Designing a minibinder against a TetR family regulator domain

A tryptophan, with its broad, flat indole ring, is the most distinctive residue in the helical region examined here. The target is a TetR family transcriptional regulator C-terminal domain-containing protein from Rubrobacteraceae, possibly just one domain of it, and the binder is an 89-residue miniprotein. Every structure and binding outcome below comes from prediction rather than measurement.

Target sequence: MPKVVDHEERQREIAGAVWRAVARRGIEAATMREIAEEAGFSTGVLSHYFEDKDALILHALHVSIERAAGRMDRRGRGATGLGALRSVLREGLPLDDERRGEMRVWIDFWGRATGSEALGREQGRWYALWRSVVRALLEECQRAGEVNPALAVEQEAAALVALVDGIGIQATFEPDRFPPEEQTSLIDGQLGRLVAW

Starting binder: MSESKKRLIKEAVKLVEKEGIEDLEKFEEIAEKYENGEISDEEFVEEFRRFLFEVGVPNYEFSGSFFGLAPADKRVEVVEDYLKSLFSS

Predicted starting complex, target first:
Amino acid sequence: MPKVVDHEERQREIAGAVWRAVARRGIEAATMREIAEEAGFSTGVLSHYFEDKDALILHALHVSIERAAGRMDRRGRGATGLGALRSVLREGLPLDDERRGEMRVWIDFWGRATGSEALGREQGRWYALWRSVVRALLEECQRAGEVNPALAVEQEAAALVALVDGIGIQATFEPDRFPPEEQTSLIDGQLGRLVAW
Amino acid sequence: MSESKKRLIKEAVKLVEKEGIEDLEKFEEIAEKYENGEISDEEFVEEFRRFLFEVGVPNYEFSGSFFGLAPADKRVEVVEDYLKSLFSS
Repeated sequence: MPKVVDHEERQREIAGAVWRAVARRGIEAATMREIAEEAGFSTGVLSHYFEDKDALILHALHVSIERAAGRMDRRGRGATGLGALRSVLREGLPLDDERRGEMRVWIDFWGRATGSEALGREQGRWYALWRSVVRALLEECQRAGEVNPALAVEQEAAALVALVDGIGIQATFEPDRFPPEEQTSLIDGQLGRLVAW
Repeated sequence: MSESKKRLIKEAVKLVEKEGIEDLEKFEEIAEKYENGEISDEEFVEEFRRFLFEVGVPNYEFSGSFFGLAPADKRVEVVEDYLKSLFSS
């Protein structure tokens, strides 16, 4: 089989185009044709890679999440404990234009996923991964003596993930009430309560 | 071989079986290299993700970028926890 095009690279290009279309038009308005045009492909090519719109949007969700994780990895290099935890939590917040776009895509996906058992399961898997990462960072904070050694890390990880989402949702609808400094203040306030045992 | 590596490989095998993948030579090679310490935890996760992609099971959640978010000594456990979550629906 000739290897003219890296299948993985091609799918990343398509997912980038899906992400841009959803960010611009919303998940319900984005069509297969518009996505193909944005990516520079025919609709036939797009349909070869993806069965339907749900498959495309799920792929774009995964790419969006990977973009956020890549930023966290690059910015968290050398950080440990509470500093690393704070950095990871901040990347889930709509603190700049790129992260606002990601939050918009996530909110639109959540809306569609509430009516789809399959999409809901995929979102649940993402949340499980998110909670596992935050739990692991909290355990590192405990080992470093930075937070309460008796902290219920499973419950606290779930609470922190929920807080980031809640802040992000409110900041999306009330950006003047929740500017970046207010968003980070809410996170720092919660982290401060973990430190004061 | 550490117990955490054994558990991660076990969960990866479960996913491969769930997806009905029959051509396992490449997966078995990747798993053997990981067991022997020839590739790191991060390399195993990326090679496994690539294997899944090649056989038609796209799964970006196994990206090395996600794996790298966890503390180094917890990365295998985070991936293991994720893989387990796939079977608890």

The starting design, which cannot be placed reliably on the target, serves as the first lead. Each trial makes substitutions in the current lead and is compared with it.

Trial 1. E61Q with V76D probably impairs binding, according to the prediction. The first substitution neutralizes an acid in a binder loop, and the second puts a charge in place of a nonpolar side chain in helix 5. Neither design has a dependable pose, so contacts cannot explain the loss. The starting design stays.

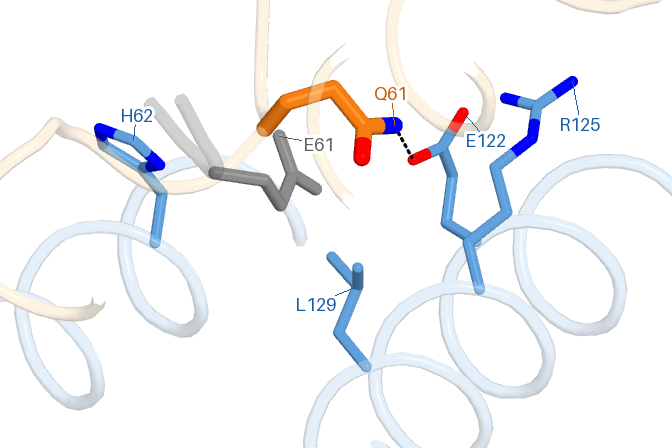
E61Q near target H62, E122, R125 and L129, with the old side chain in gray, the new one in orange and target residues in blue. Only one of the repeated predictions is pictured each time, with dashes for its possible hydrogen bonds; a bond that most other predictions lack is treated as absent in the text.

Trial 2. Variant F53V/V78A, modelled against the target, shows a loss in affinity. Both substitutions shrink nonpolar side chains, in binder helices 3 and 5. That could cost packing within the binder or against the target, but the placement is too uncertain to tell. Neither is kept.

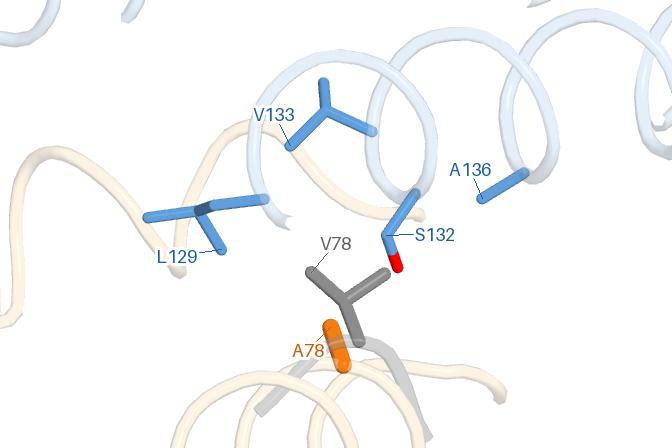
V78A with target L129, S132, V133 and A136.

Trial 3. Consider R50Y with D81E, a pair predicted to leave binding about where it is. Helix 3 trades a positive charge for an aromatic ring, while an acid in helix 5 grows by one carbon. The binder still finds no definite seat, and the current lead is unchanged.

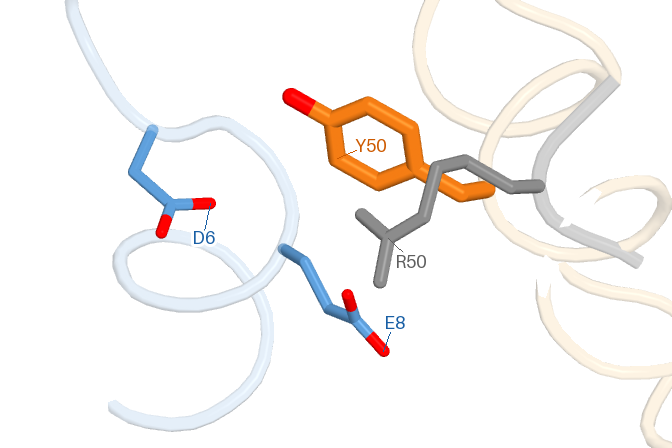
R50Y beside target D6 and E8.

Trial 4. After E61P and Y82R, computed binding is worse than that of the current lead. Proline restricts the loop backbone, and arginine replaces a ring in helix 5 with a flexible, charged chain. There is no trustworthy interface in which to judge either, and both are dropped.

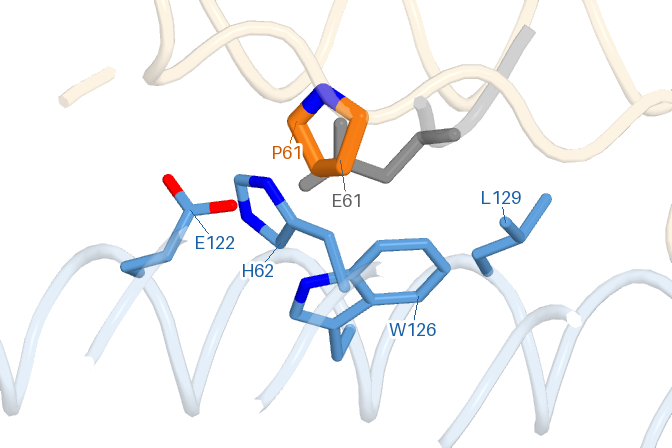
E61P with target H62, E122, W126 and L129.

Trial 5. Predicted binding strength for the L69Y/L86I variant seems lower than for the current lead. One leucine, in helix 4, becomes a larger ring with a hydroxyl. The other, in helix 5, becomes branched next to the backbone, which helices generally tolerate less well. The pose remains unresolved and the pair is discarded.

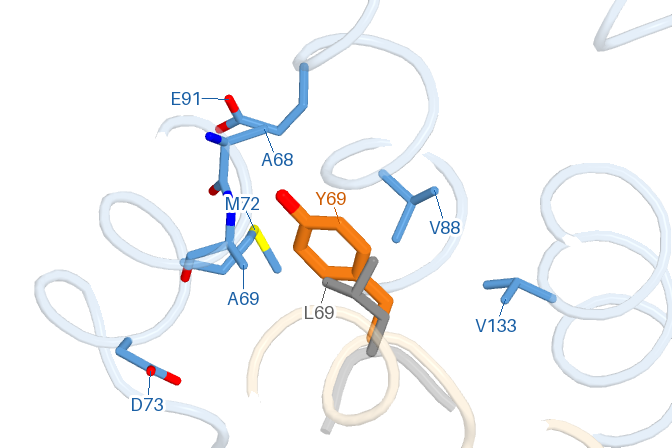
L69Y among target residues including A69, M72, V88 and V133.

Trial 6. Seemingly, the Y60N/S63Y variant's modelled affinity, compared with that of the current lead, is lower. Together the substitutions move a tyrosine three places along the binder's loop, leaving a small amide where it was. No reliable contacts emerge to account for the result, and the loop keeps its original residues.

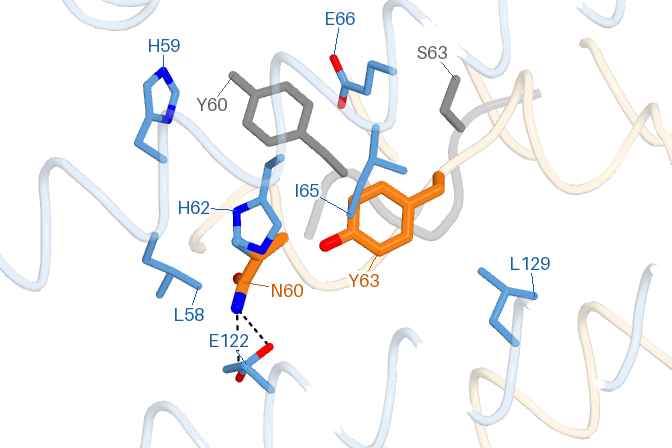
S63Y and Y60N near target residues including L58, H59, H62 and E66.

Trial 7. F66A with Y82M probably weakens binding in the model. Helices 4 and 5 each give up an aromatic ring, for a methyl group and a flexible thioether respectively. Losing nonpolar surface is a possible cause, though the docking is too doubtful to confirm it. The current lead stands.

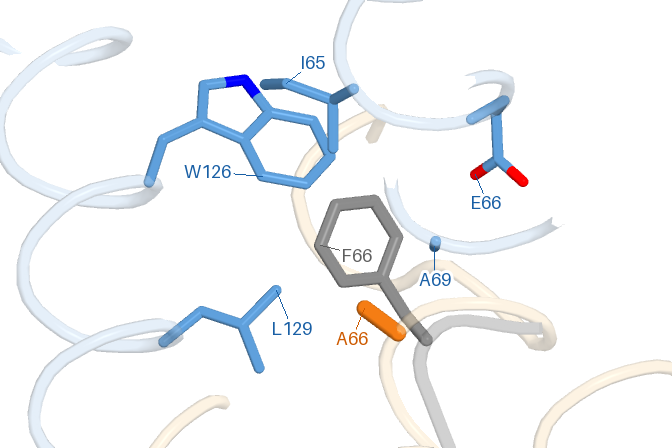
F66A with target I65, E66, A69, W126 and L129.

Trial 8. For variant D73G/D81E, the prediction is a loss in affinity. Glycine removes a charge and loosens the loop before helix 5. D81E also appears in trial 3, where little changes, which casts some suspicion on D73G. The partners differ, however, and no firm pose is available to check. Neither carries forward.

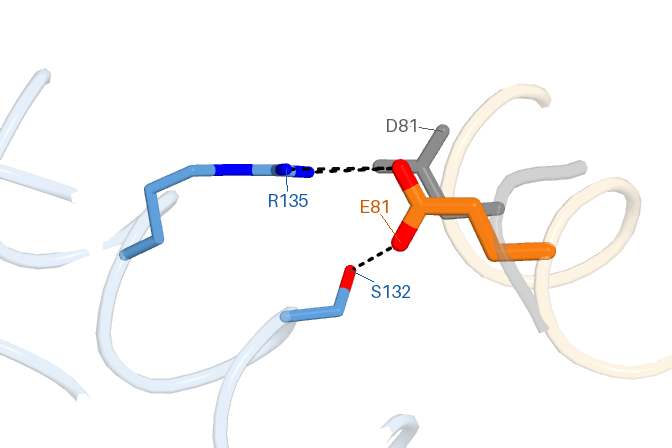
D81E beside target S132 and R135.

Trial 9. Take L69F with K74T, which tends to worsen computed binding. Helix 4 gains a rigid ring, and the following loop exchanges a long, positive side chain for a short, neutral one. The binder's position is still uncertain, so the cause is open. Both are set aside.

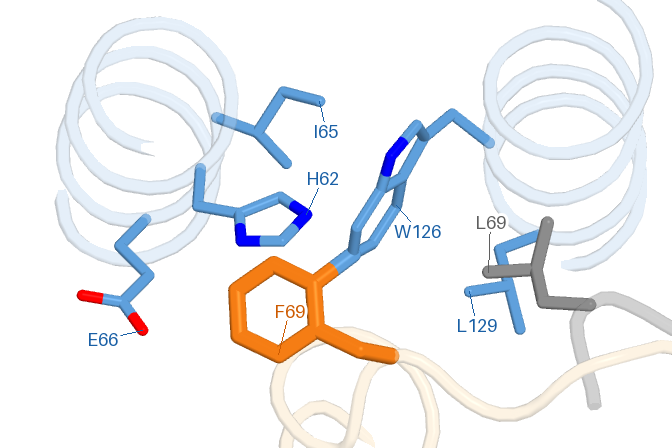
L69F, with the old binder laid onto the new pose, near target H62, I65, E66, W126 and L129.

Trial 10. With D73Y and L86A, predicted binding is poorer than that of the current lead. A loop acid becomes aromatic, and a helix 5 leucine loses most of its side chain. Again the model offers no credible contacts to interpret, and the starting design remains.

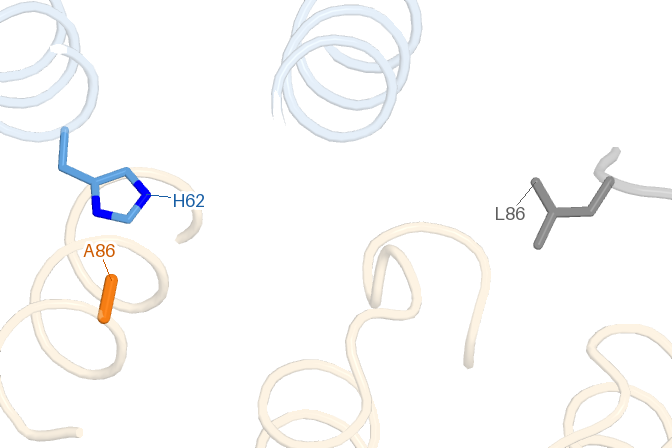
L86A, with the old binder laid onto the new pose, near target H62.

Trial 11. Predicted binding strength for the E61Y/D81E variant seems higher than for the current lead. The binder now settles into a defined pose. Its Y61 rests against target W126, while its E81 forms a hydrogen bond with target S132 and a salt bridge with R135. A ring plausibly suits the tryptophan's face better than glutamate, glutamine or proline does. D81E brings no gain in its earlier pairings, which points toward Y61, but neither substitution is tested alone. This variant becomes the current lead.

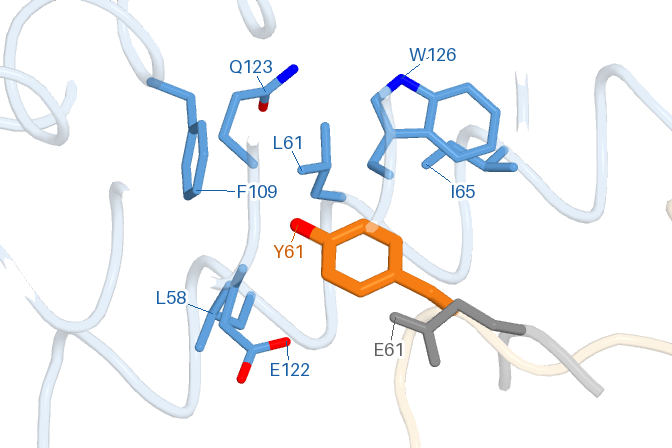
E61Y with target residues including L58, L61, I65 and W126.

Trial 12. Compared with the current lead, the Y60F/F62N variant apparently has lower computed affinity. Binder position 60 makes no consistent target contact with or without its hydroxyl, and position 62 only grazes target E66 as either residue. Farther away, binder L86 loses its contact with target R125. The local contacts do not explain the decline, although the original side chains might help shape the loop. Y60 and F62 stay.

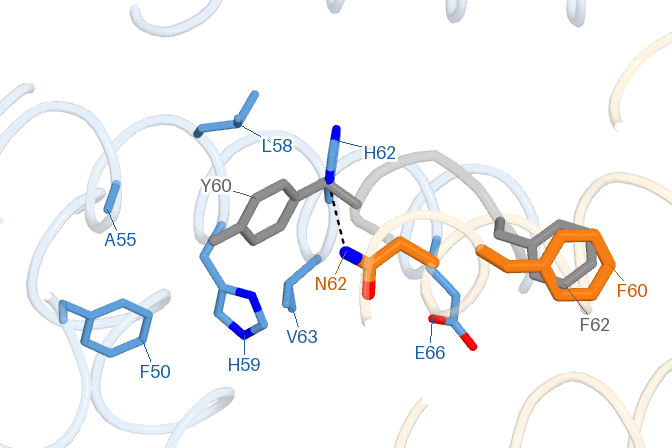
F62N and Y60F near target residues including L58, H59, H62 and E66.

Trial 13. Y61M with L86Y probably improves binding, and the predicted gain is large. Where binder Y61 lies against W126 alone, M61 nestles among target L61, W106, E122, R125 and W126. Methionine is nonpolar and flexible, so it may follow the space between the tryptophans and the carbon stems of the charged residues better than a rigid ring can. Binder Y86 keeps the leucine's contact with target R125, and binder Y82 joins it.

Elsewhere, binder S65 gains a hydrogen bond to target E66. The gain comes despite binder E77 approaching the similarly charged target E139, binder R49 and F53 losing touch with target E8, and R49 also moving away from the like charge of target R12, which may be a relief. The credit cannot be divided between the substitutions, and both enter the current lead.

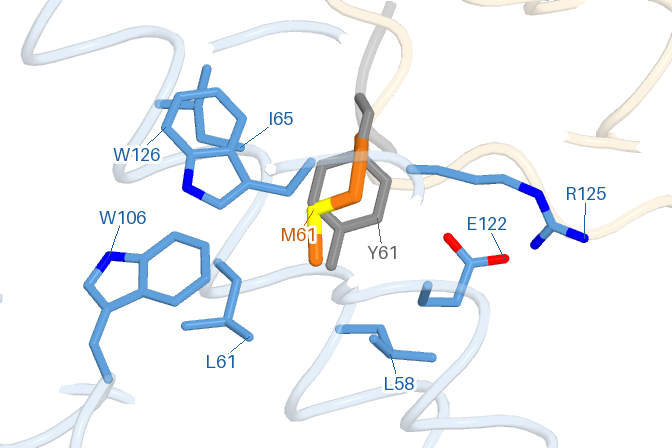
Y61M among target residues including L61, W106, E122, R125 and W126.

Trial 14. Variant S63N/L69V, modelled against the target, suffers a large loss in affinity. Binder S63 donates a hydrogen bond to target E66, whereas the longer N63 hardly reaches into contact with it. In helix 4, V69 retains the leucine's contacts with target A69, M72 and V88, adding V133 and a backbone hydrogen bond to target R74. The whole pose shifts, however. Binder R49 and F53 return to target E8 and binder Y60 leans on H62, while binder M61 pulls away from target L61, W106 and E122. The new contacts apparently fail to repay the lost serine bond and methionine packing. The pair is rejected.

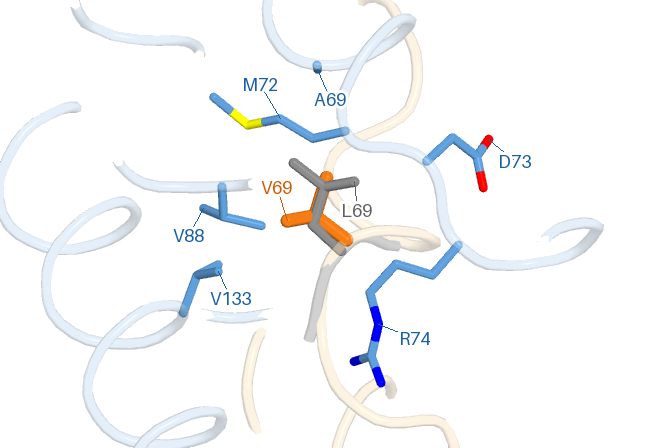
L69V with target A69, M72, D73, R74, V88 and V133.

Trial 15. Now consider F66M with E81Q, which tends to improve predicted binding. Like the phenylalanine, binder M66 sits against target I65, A69, W126, L129 and W130, but it gives up M72 and V133. Binder Q81 loses the salt bridge to target R135 and only brushes that residue and S132. Binder M61 also loses contact with target L61. These losses do not explain a gain. Perhaps methionine fits the nonpolar patch with less strain, or neutralizing position 81 eases repulsion from nearby acids. Both substitutions join the current lead.

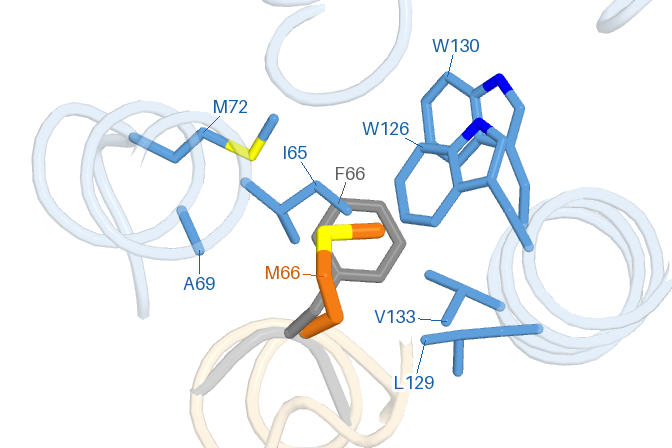
F66M among target residues including I65, A69, W126, L129 and W130.

Trial 16. After S63F and L69F, computed binding is far worse than that of the current lead. Before the change, binder S63 hydrogen-bonds to target E66, and binder L69 lies against target A69 and M72. Afterwards the binder can no longer be placed with confidence. Phenylalanine cannot supply the serine's hydrogen bond, and either ring may crowd the interface. Neither is kept.

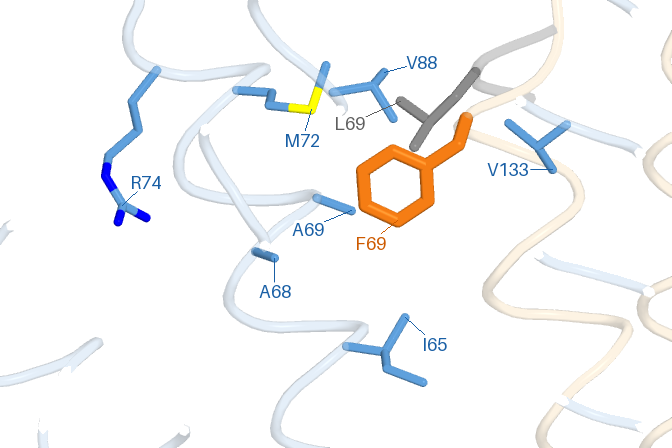
L69F near target residues including A69, M72, V88 and V133.

The best design overall is the one from trial 15, carrying E61M, F66M, D81Q and L86Y relative to the start. Its predicted binding is far better than the starting design's, and its interface is modelled with confidence.

Final binder: MSESKKRLIKEAVKLVEKEGIEDLEKFEEIAEKYENGEISDEEFVEEFRRFLFEVGVPNYMFSGSMFGLAPADKRVEVVEQYLKSYFSS

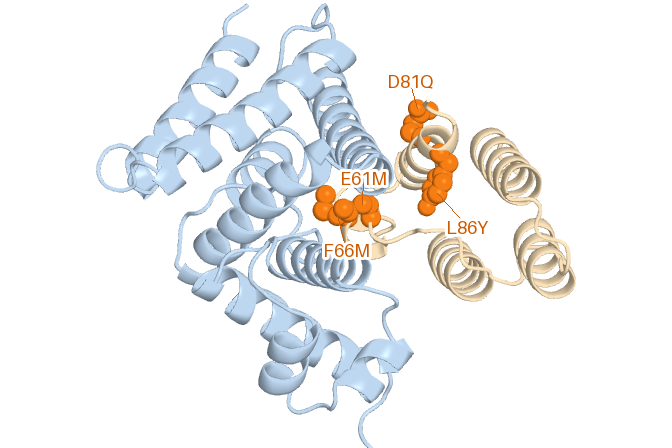
The whole final complex, with the target in pale blue, the binder in pale orange and side chains that differ from the start as orange spheres.

The predictions favor flexible, nonpolar side chains on both sides of target W126. Binder M61 meets it along with W106, E122 and R125, and binder M66 meets it along with I65, A69, L129 and W130. Further packing comes from binder Y60 on target A55, L58 and H59, binder F67 on L129, binder L69 on A69 and M72, binder P71 on A136, L137 and E140, and binder V78 on S132 and V133. Binder Y82, S85 and Y86 gather around target R125.

Around this core, the models favor small hydroxyl side chains at binder positions 63 and 65, facing target E66. Opposite charges pair at the edges: binder R50 with target E8, binder D73 with R143, binder K74 with E139, and binder E77 with R135. Binder position 81 does not appear to need a charge.

The predictions argue against larger residues at binder position 63, against replacing L69 with valine or an aromatic ring, and against glutamate, glutamine or proline at position 61. Changes to Y60, D73 and Y82 also appear only in variants that fare worse. Because every substitution is tried with a partner, these are tendencies of the modelled designs rather than proven rules for single positions.